The target was an acetyltransferase from Bacillota.

Target sequence: MDKGVDMEQYIFELAQYGDIKDILSLIKLRIKWMDEKGIEQWNKTDYLNCYPSEYFQNCIFKKELYVLKVKENKTIVGAVALHTYDSRWKDKDSSYYVHNLVTSVNACCAGIVLINNCELVAKNNNKRYLRLDCQASNIKLNRYYERLGFGYVGIIKDGLYVGNKREKII

Starting nanobody, numbered sequentially along the chain: EVQLVESGGGLVQPGGSLTLSCAASGFTISDHEMAWYRQAPGKKRELVAGVYRDGRAEYMDSVKGRFTISRDNAKNSVYLQMNSLRAEDTAVYYCAALALGPYDPDYWGQGTLVTVSS

Predicted starting complex, target first:
């Protein structure tokens, strides 16, 4: 994947309240991209109504929202929420729950950089697991997480959403 | 039934002080970050101050140095001490318990009106 290409250096850091506009812009552009590609994900949900500016504001206050910036110009090219609680997971194991992972359509390998940094945050905070869920029918995305060491551990049914629960041992 | 009930609002002169209280019932606040928001007429509801589970507090710049948020987990209550009040602090003030995670609700009170007027 990264064979023979140096990636532009990124900065991974806690989001600030001033970053919310840029994060919402990334999400809107990704939704537009999904429509243009005929992909049925966020563009087929009420995503922005479920994750309004106030949601991100609260994540920032709780120190649970991170951004990925290009080092040279500080442009935000990715964002991710690391929650410490997700009621759809029944055990109380010490974990982070990855949500709202978004990257710029133009940022090469930003997704892997975000995930690697989430793992470092989890390790530095003595978490046992890094956890997520993804749409069960998305074969490519499920293979991607499997290759990254996120093993399947169950299913989530949430309305029309059917997702695979995946976890990585930290 | 989950409830957050604010009290202590009222009319106060510029430079005056008020203490707002927020009593929770139906859940324990000990697991939640707690916050005060305010909404002036015609404006979006905005964060004013928040208090972490361990009692550390953060403030928006507009109130820093004038407002103090605190929590008393034993009384299941949160407080906002407002000093050196200004006309721009006039708003309905809401107590909130922030969601534990993305699939859990925020809890909100009904609000208490603070009017700063001479």
């Amino acid at each position: 994947m990264d064979k023979g290409v140096d990636m532009e250096q990124y900065i991974f850091e806690l989001a600030q309240y001033g970053d919310i506009k840029d994060i919402l812009s990334l999400i809107k552009l990704r939704i537009k991209w999904m429509d243009e590609k005929g992909i049925e994900q966020w563009n087929k949900t009420d995503y922005l109504n479920c994750y309004p500016s106030e949601y991100f504001q609260n994540c920032i206050f709780k120190k649970e929202l991170y951004v990925l910036k290009v080092k040279e110009n500080k442009t935000i090219v990715g964002a991710v929420a690391l929650h410490t609680y997700d009621s759809r997971w029944k055990d109380k194991d010490s974990s982070y729950y990855v949500h709202n992972l978004v990257t710029s359509v133009n940022a090469c390998c930003a997704g892997i950089v975000l995930i690697n940094n989430c793992e470092l945050v989890a390790k530095n905070n003595n978490k046992r697991y890094l956890r997520l869920d993804c749409q069960a029918s998305n074969i490519k995305l499920n293979r991607y997480y499997e290759r990254l060491g996120f093993g399947y551990v169950g299913i989530i049914k949430d309305g029309l959403y059917v997702g695979n629960k995946r976890e990585k041992i930290i | 039934e989950v409830q957050l009930v604010e009290s202590g609002g009222g009319l106060v002169q510029p430079g005056g002080s008020l203490t707002l209280s927020c009593a929770a019932s139906g859940f324990t606040i000990s697991d939640h970050e707690m916050a005060w928001y305010r909404q002036a007429p015609g404006k979006k509801r905005e964060l004013v101050a928040g208090v972490y589970r361990d009692g550390r507090a953060e403030y928006m710049d507009s109130v820093k140095g004038r407002f103090t948020i605190s929590r008393d987990n034993a009384k299941n209550s949160v407080y906002l001490q407002m000093n050196s009040l200004r006309a721009e602090d006039t708003a309905v003030y809401y107590c909130a318990a922030l969601a534990l995670g993305p699939y859990d609700p925020d809890y909100w009170g009904q609000g208490t009106l603070v009017t700063v007027s001479s």

All structures and effects on binding were computed, not measured.

The first step combined p.Leu98Val and p.Gly101Trp in the binder's CDR3, and the variant was predicted to bind worse than the starting design. Leu98 had rested against target Asn58, Phe61 and Lys62, while Gly101 had only grazed target Tyr85. No reliable pose emerged. Valine may have been too short or tryptophan too bulky, but their effects could not be separated.

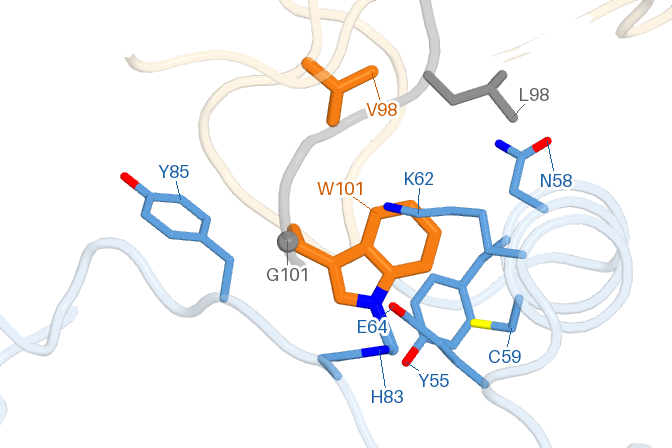
Mutations p.Leu98Val and p.Gly101Trp, with old side chains in gray, new ones in orange and target residues, including Asn58, Lys62 and Tyr85, in blue. Throughout, dashed lines are the polar contacts of just the one model drawn; the text follows the consensus of the predictions, so the two can differ.

With p.Gly50Ala in CDR2 and p.Leu100Trp in CDR3, predicted affinity decreased. Gly50 had lain at the edge of target Phe61, and Leu100 had leaned on target Tyr85. Both mutations added volume, so crowding was plausible, although the variant could not be placed with confidence. The starting design remained the current lead.

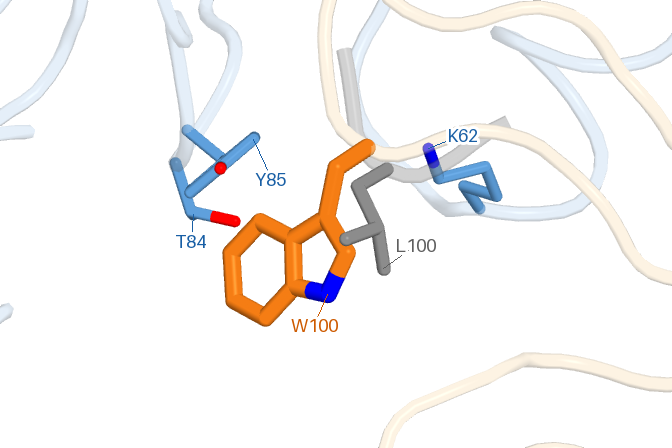
Mutation p.Leu100Trp, laid onto the earlier design's pose, near target Lys62, Thr84 and Tyr85.

The next step, p.Tyr103Trp with p.Asp106Asn in CDR3, ranked higher. Tyr103 had contacted target Asp86, Arg88 and His99, with a hydrogen bond to Arg88. Tryptophan gave up that bond and the Asp86 contact, but stayed against Arg88 and His99 and reached target Asp158. Asn106 formed a hydrogen bond to target Asn58, which aspartate had scarcely touched. The broader ring, the amide's ability to donate a hydrogen bond, or both could have helped. Both mutations were carried forward.

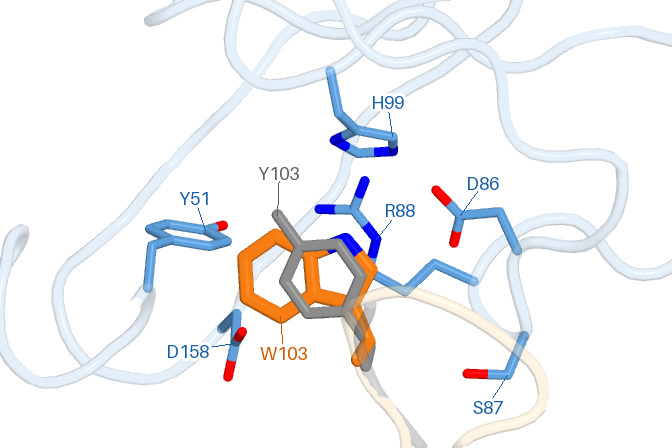
Mutation p.Tyr103Trp among target Asp86, Arg88, His99 and Asp158.

On its own, p.Arg53Lys in CDR2 was predicted to bind more tightly, and it joined the current lead. Neither arginine nor lysine made a steady contact with the target, and the positive charge was conserved. Framework Tyr37 gained packing against target Glu54, but the contacts offered no direct explanation for the result.

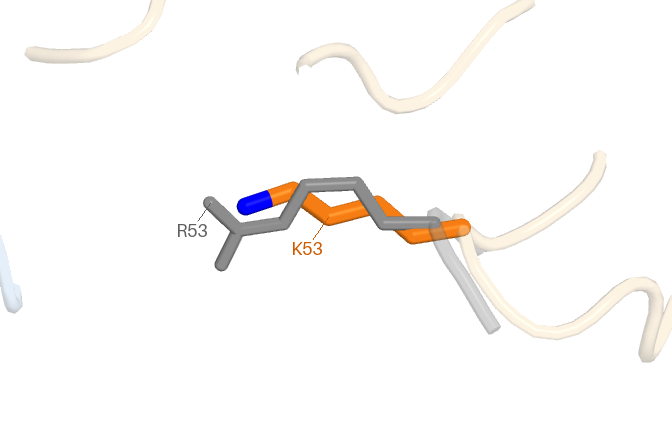
Mutation p.Arg53Lys, with no target residue close enough to be drawn.

Predicted binding was far weaker after p.Trp103Gly and p.Asp104Asn in CDR3. In the current lead, Trp103 lay against target Arg88 and His99, and Asp104 was hydrogen-bonded to target Ser87. The variant had no dependable pose. Glycine removed the whole aromatic side chain and probably loosened the loop, while asparagine removed a charge, and either change could have been costly.

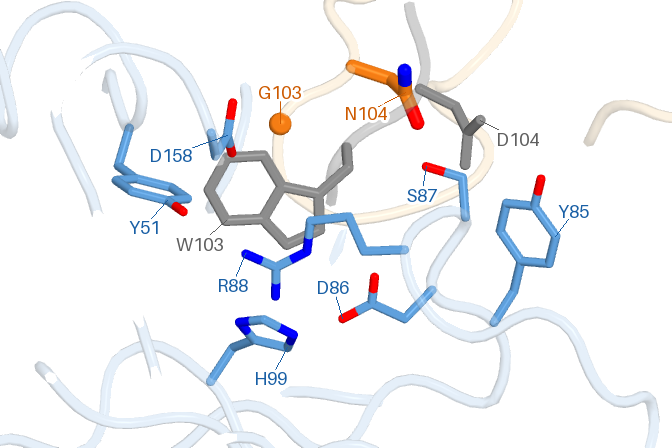
Mutations p.Trp103Gly and p.Asp104Asn beside target Ser87, Arg88 and His99.

Pairing p.Glu33Trp in CDR1 with p.Glu58Tyr in CDR2 gave a design that ranked lower. Trp33 met target Phe61 and Lys62, as glutamate had. Tyr58 kept contact with Phe61 and added target Tyr17, but could not preserve the salt bridge to target Lys63. Among other changes, binder Arg56 came close to that lysine, and binder Leu47 lost its backbone hydrogen bond to target Gln57. Extra aromatic surface apparently did not make up for removing negative charges beside two lysines.

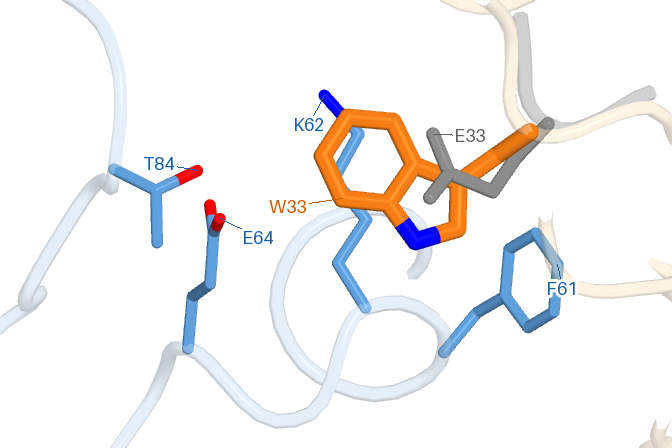
Mutation p.Glu33Trp near target Phe61, Lys62, Glu64 and Thr84.

The step that introduced p.Gly50Leu in CDR2 and p.Leu98Pro in CDR3 decreased predicted affinity. Leu50 packed against target Phe61 and Lys62, where glycine had hardly reached Phe61. Pro98, however, only brushed target Asn58, whereas leucine had covered Asn58, Phe61 and Lys62. The pose shifted, and binder Glu33 lost its contacts with Phe61 and Lys62. The new packing seemed to come at the expense of the old.

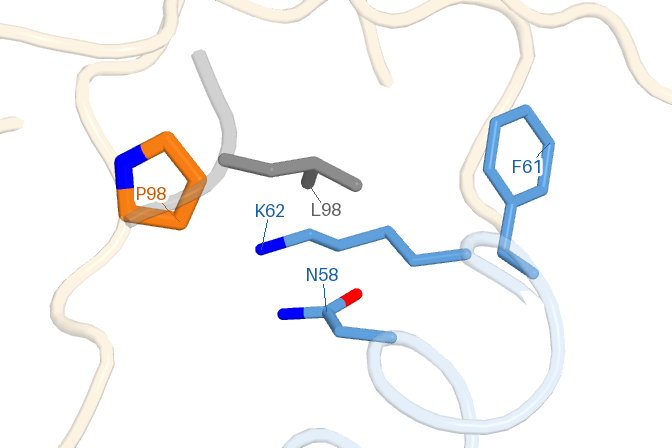
Mutation p.Leu98Pro with target Asn58, Phe61 and Lys62.

A single CDR3 mutation, p.Gly101Val, was predicted to bind far worse. Like glycine, valine made only glancing contact with target Tyr85. Its neighbors changed more: despite some gains elsewhere, Pro102 lost target His99 and Trp103 lost target Arg88. Glycine permits backbone angles that a branched residue disfavors, so this position may have mattered mainly for the shape of the loop.

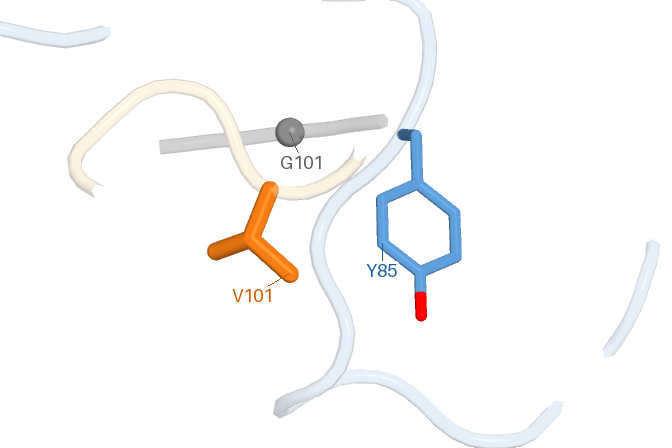
Mutation p.Gly101Val next to target Tyr85.

Together, p.Pro102His and p.Trp103Asp in CDR3 ranked far lower. His102 kept proline's contacts with target His83 and His99, added target Tyr51 and Tyr55, and hydrogen-bonded to His99. Asp103 lost tryptophan's packing against target Arg88 and His99 and set a negative charge near target Asp86. Repulsion, the missing ring or the loss of proline's rigidity may have outweighed the added contacts.

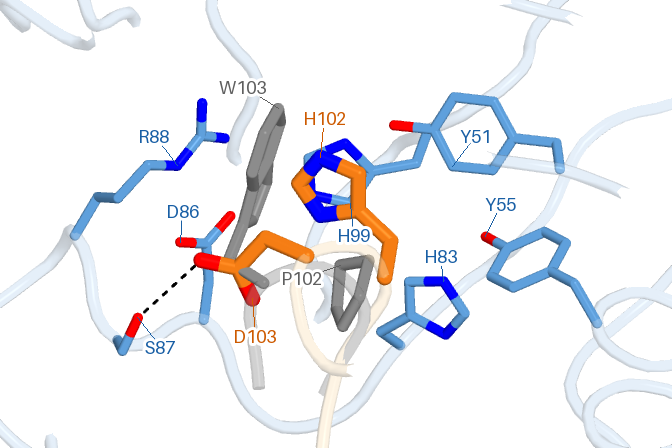
Mutations p.Pro102His and p.Trp103Asp among target His83, Asp86, Arg88 and His99.

Next came p.Ile29Phe in CDR1 and p.Val51Glu in CDR2, and predicted affinity increased. Position 29 had no steady target contact before or after, and position 51 only skimmed target Phe61 in both designs. The differences appeared in the binder's framework: Tyr37 gained packing against target Gln57, Arg45 gained a backbone hydrogen bond to the same residue, and Leu47 met Phe61, while Leu47 and Met60 left target Tyr17. This suggested an indirect adjustment of the fit, attributable to neither mutation alone. Both entered the current lead.

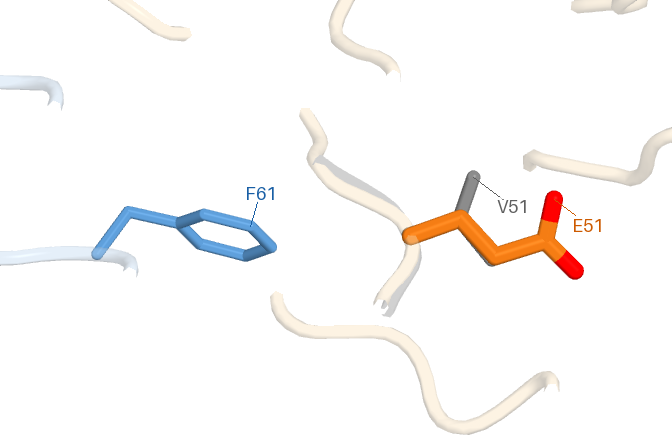
Mutation p.Val51Glu near target Phe61.

The CDR3 variant carrying p.Pro102Gly and p.Trp103Tyr was predicted to bind much more weakly. In the current lead, Pro102 sat against target His83 and His99, while Trp103 now hydrogen-bonded to target Asp86 and contacted target Arg88, His99, Ile156, Asp158 and Tyr161. Gly102 instead made a backbone hydrogen bond to target Tyr51, and Tyr103 lay among target Tyr47, Tyr51 and Tyr161. A more flexible loop with a smaller ring had apparently slipped from its site.

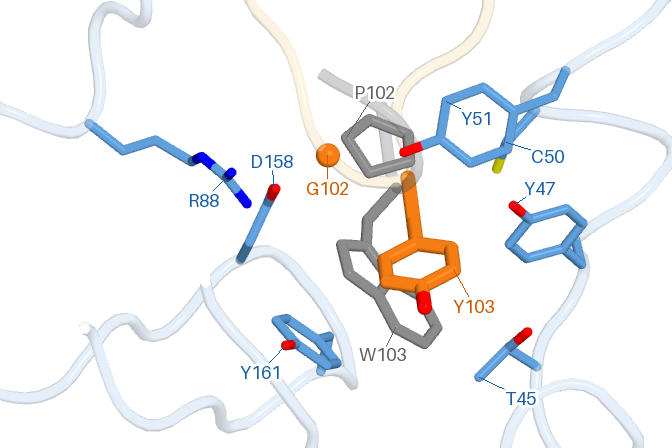
Mutations p.Pro102Gly and p.Trp103Tyr, with the old binder laid onto the new pose, near target Tyr47, Tyr51 and Tyr161.

Predicted affinity fell sharply with p.Glu33Tyr in CDR1 and p.Trp103Ile in CDR3. Glu33 had packed against target Phe61 and Lys62 and formed a salt bridge with the lysine, which neutral tyrosine could not replace. Isoleucine lacked both tryptophan's broad face and the ring NH suited to bonding with target Asp86. Without a trustworthy pose, these remained chemical inferences.

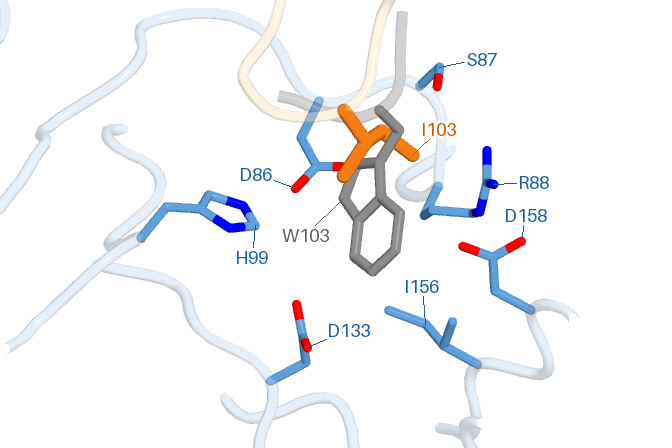
Mutation p.Trp103Ile, laid onto the earlier design's pose, among target Asp86, Arg88, His99 and Ile156.

Another step joined p.Glu33Asp in CDR1 to p.Asp104Ala in CDR3, and it ranked far below the current lead. Aspartate kept the charge at position 33 but had less reach toward target Phe61 and Lys62. Alanine had no side-chain oxygen to accept the hydrogen bond from target Ser87. The modelled complex was too uncertain to show what had actually changed.

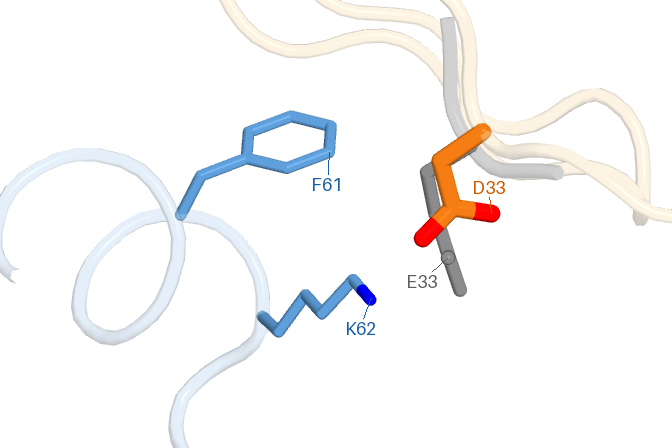
Mutation p.Glu33Asp beside target Phe61 and Lys62.

With p.Glu58Thr alone in CDR2, predicted binding was much weaker. Threonine still touched target Phe61, but the salt bridge to target Lys63 disappeared. Binder Glu33 also lost its bridge to target Lys62, and binder Tyr37 lost its hold on target Glu54, although binder Asn106 gained a hydrogen bond there. Together with the earlier tyrosine variant, this suggested that position 58 needed its charge and that packing alone was insufficient.

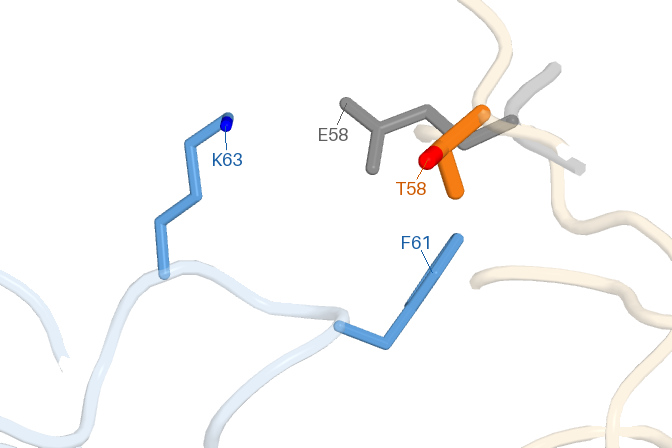
Mutation p.Glu58Thr with target Phe61 and Lys63.

The CDR3 mutation p.Leu100Phe was predicted to bind far worse. Leucine had nestled against target Tyr85, and no convincing pose was found with phenylalanine. Aromatic rings can stack well, but this result and the earlier tryptophan variant were both consistent with a site that suited a smaller, more flexible side chain.

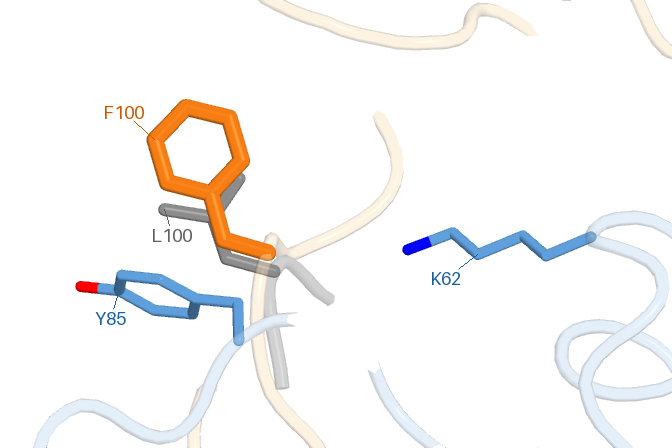
Mutation p.Leu100Phe near target Lys62 and Tyr85.

After p.Pro102Leu in the same loop, predicted affinity decreased greatly. Proline had fitted against target His83 and His99, whereas the leucine variant could not be positioned reliably. Histidine, glycine and leucine all lacked proline's backbone constraint, so its compact ring may have served both to pack and to orient the neighboring Trp103.

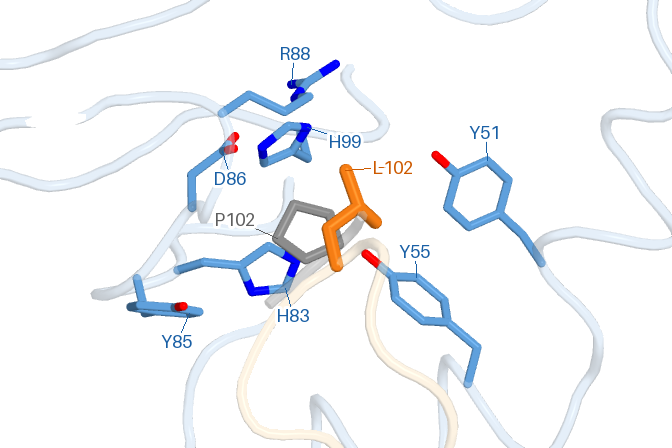
Mutation p.Pro102Leu among target Tyr51, Tyr55, His83 and His99.

The step testing p.Asp104His in CDR3 ranked far lower. Histidine retained the hydrogen bond to target Ser87, but binder Trp103 lost its bond to target Asp86 and its contact with target Ile156, and binder Leu98 lost target Lys62. The Ser87 bond was evidently not enough. As the asparagine and alanine variants also allowed, a small, charged side chain may have helped to seat the loop.

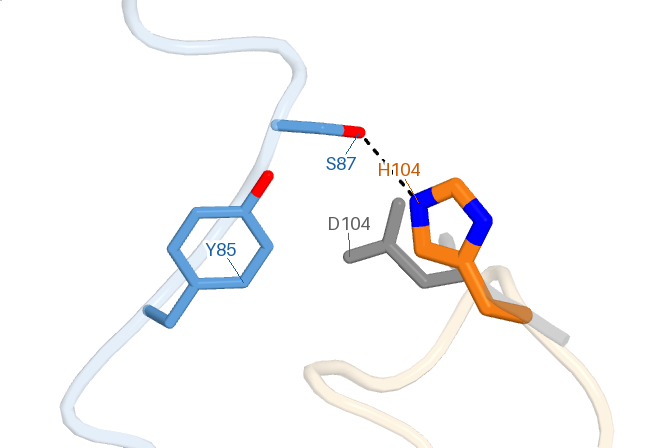
Mutation p.Asp104His beside target Tyr85 and Ser87.

The best design overall carried p.Ile29Phe, p.Val51Glu, p.Arg53Lys, p.Tyr103Trp and p.Asp106Asn. It was predicted to bind far better than the starting nanobody, and its interface was modelled with confidence.

Final sequence: EVQLVESGGGLVQPGGSLTLSCAASGFTFSDHEMAWYRQAPGKKRELVAGEYKDGRAEYMDSVKGRFTISRDNAKNSVYLQMNSLRAEDTAVYYCAALALGPWDPNYWGQGTLVTVSS

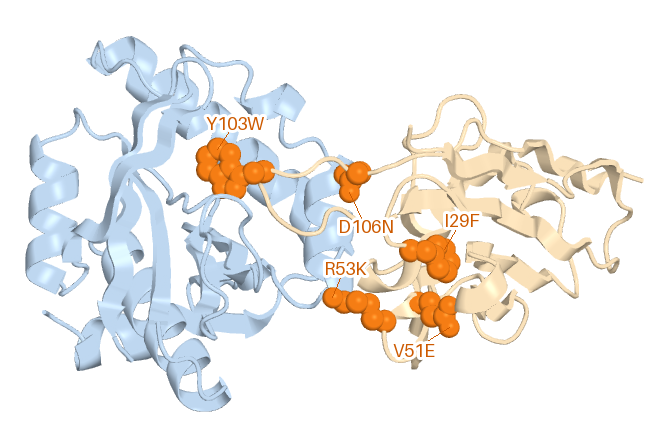
The whole final complex, with the target in pale blue, the binder in pale orange and the side chains that differ from the start as orange spheres.

The predictions favored a closely fitted CDR3. Leu98 covered target Asn58, Phe61 and Lys62, Leu100 met target Tyr85, and Gly101 led into Pro102, which rested on target His83 and His99. Trp103 supplied a broad aromatic face toward target Arg88, His99 and their neighbors, with a hydrogen bond to target Asp86. The small polar side chains of Asp104 and Asn106 bonded to target Ser87 and Asn58, respectively.

Outside that loop, the predictions favored glutamates at binder positions 33 and 58, paired with target Lys62 and Lys63, and the best design kept Tyr52 against target Phe61. Framework Tyr37, Arg45, Leu47 and Trp108 lined the target helix from Glu54 to Phe61, although neither these nor Tyr52 were varied. The changes to avoid, by these predictions, were removing or shortening the glutamates, shortening Leu98, adding bulk at 100 or 101, replacing Pro102 or Asp104, and shrinking Trp103. Several of these were tested only in pairs, so the clearest evidence was for keeping the binder's Glu58, Leu100, Gly101, Pro102 and Asp104.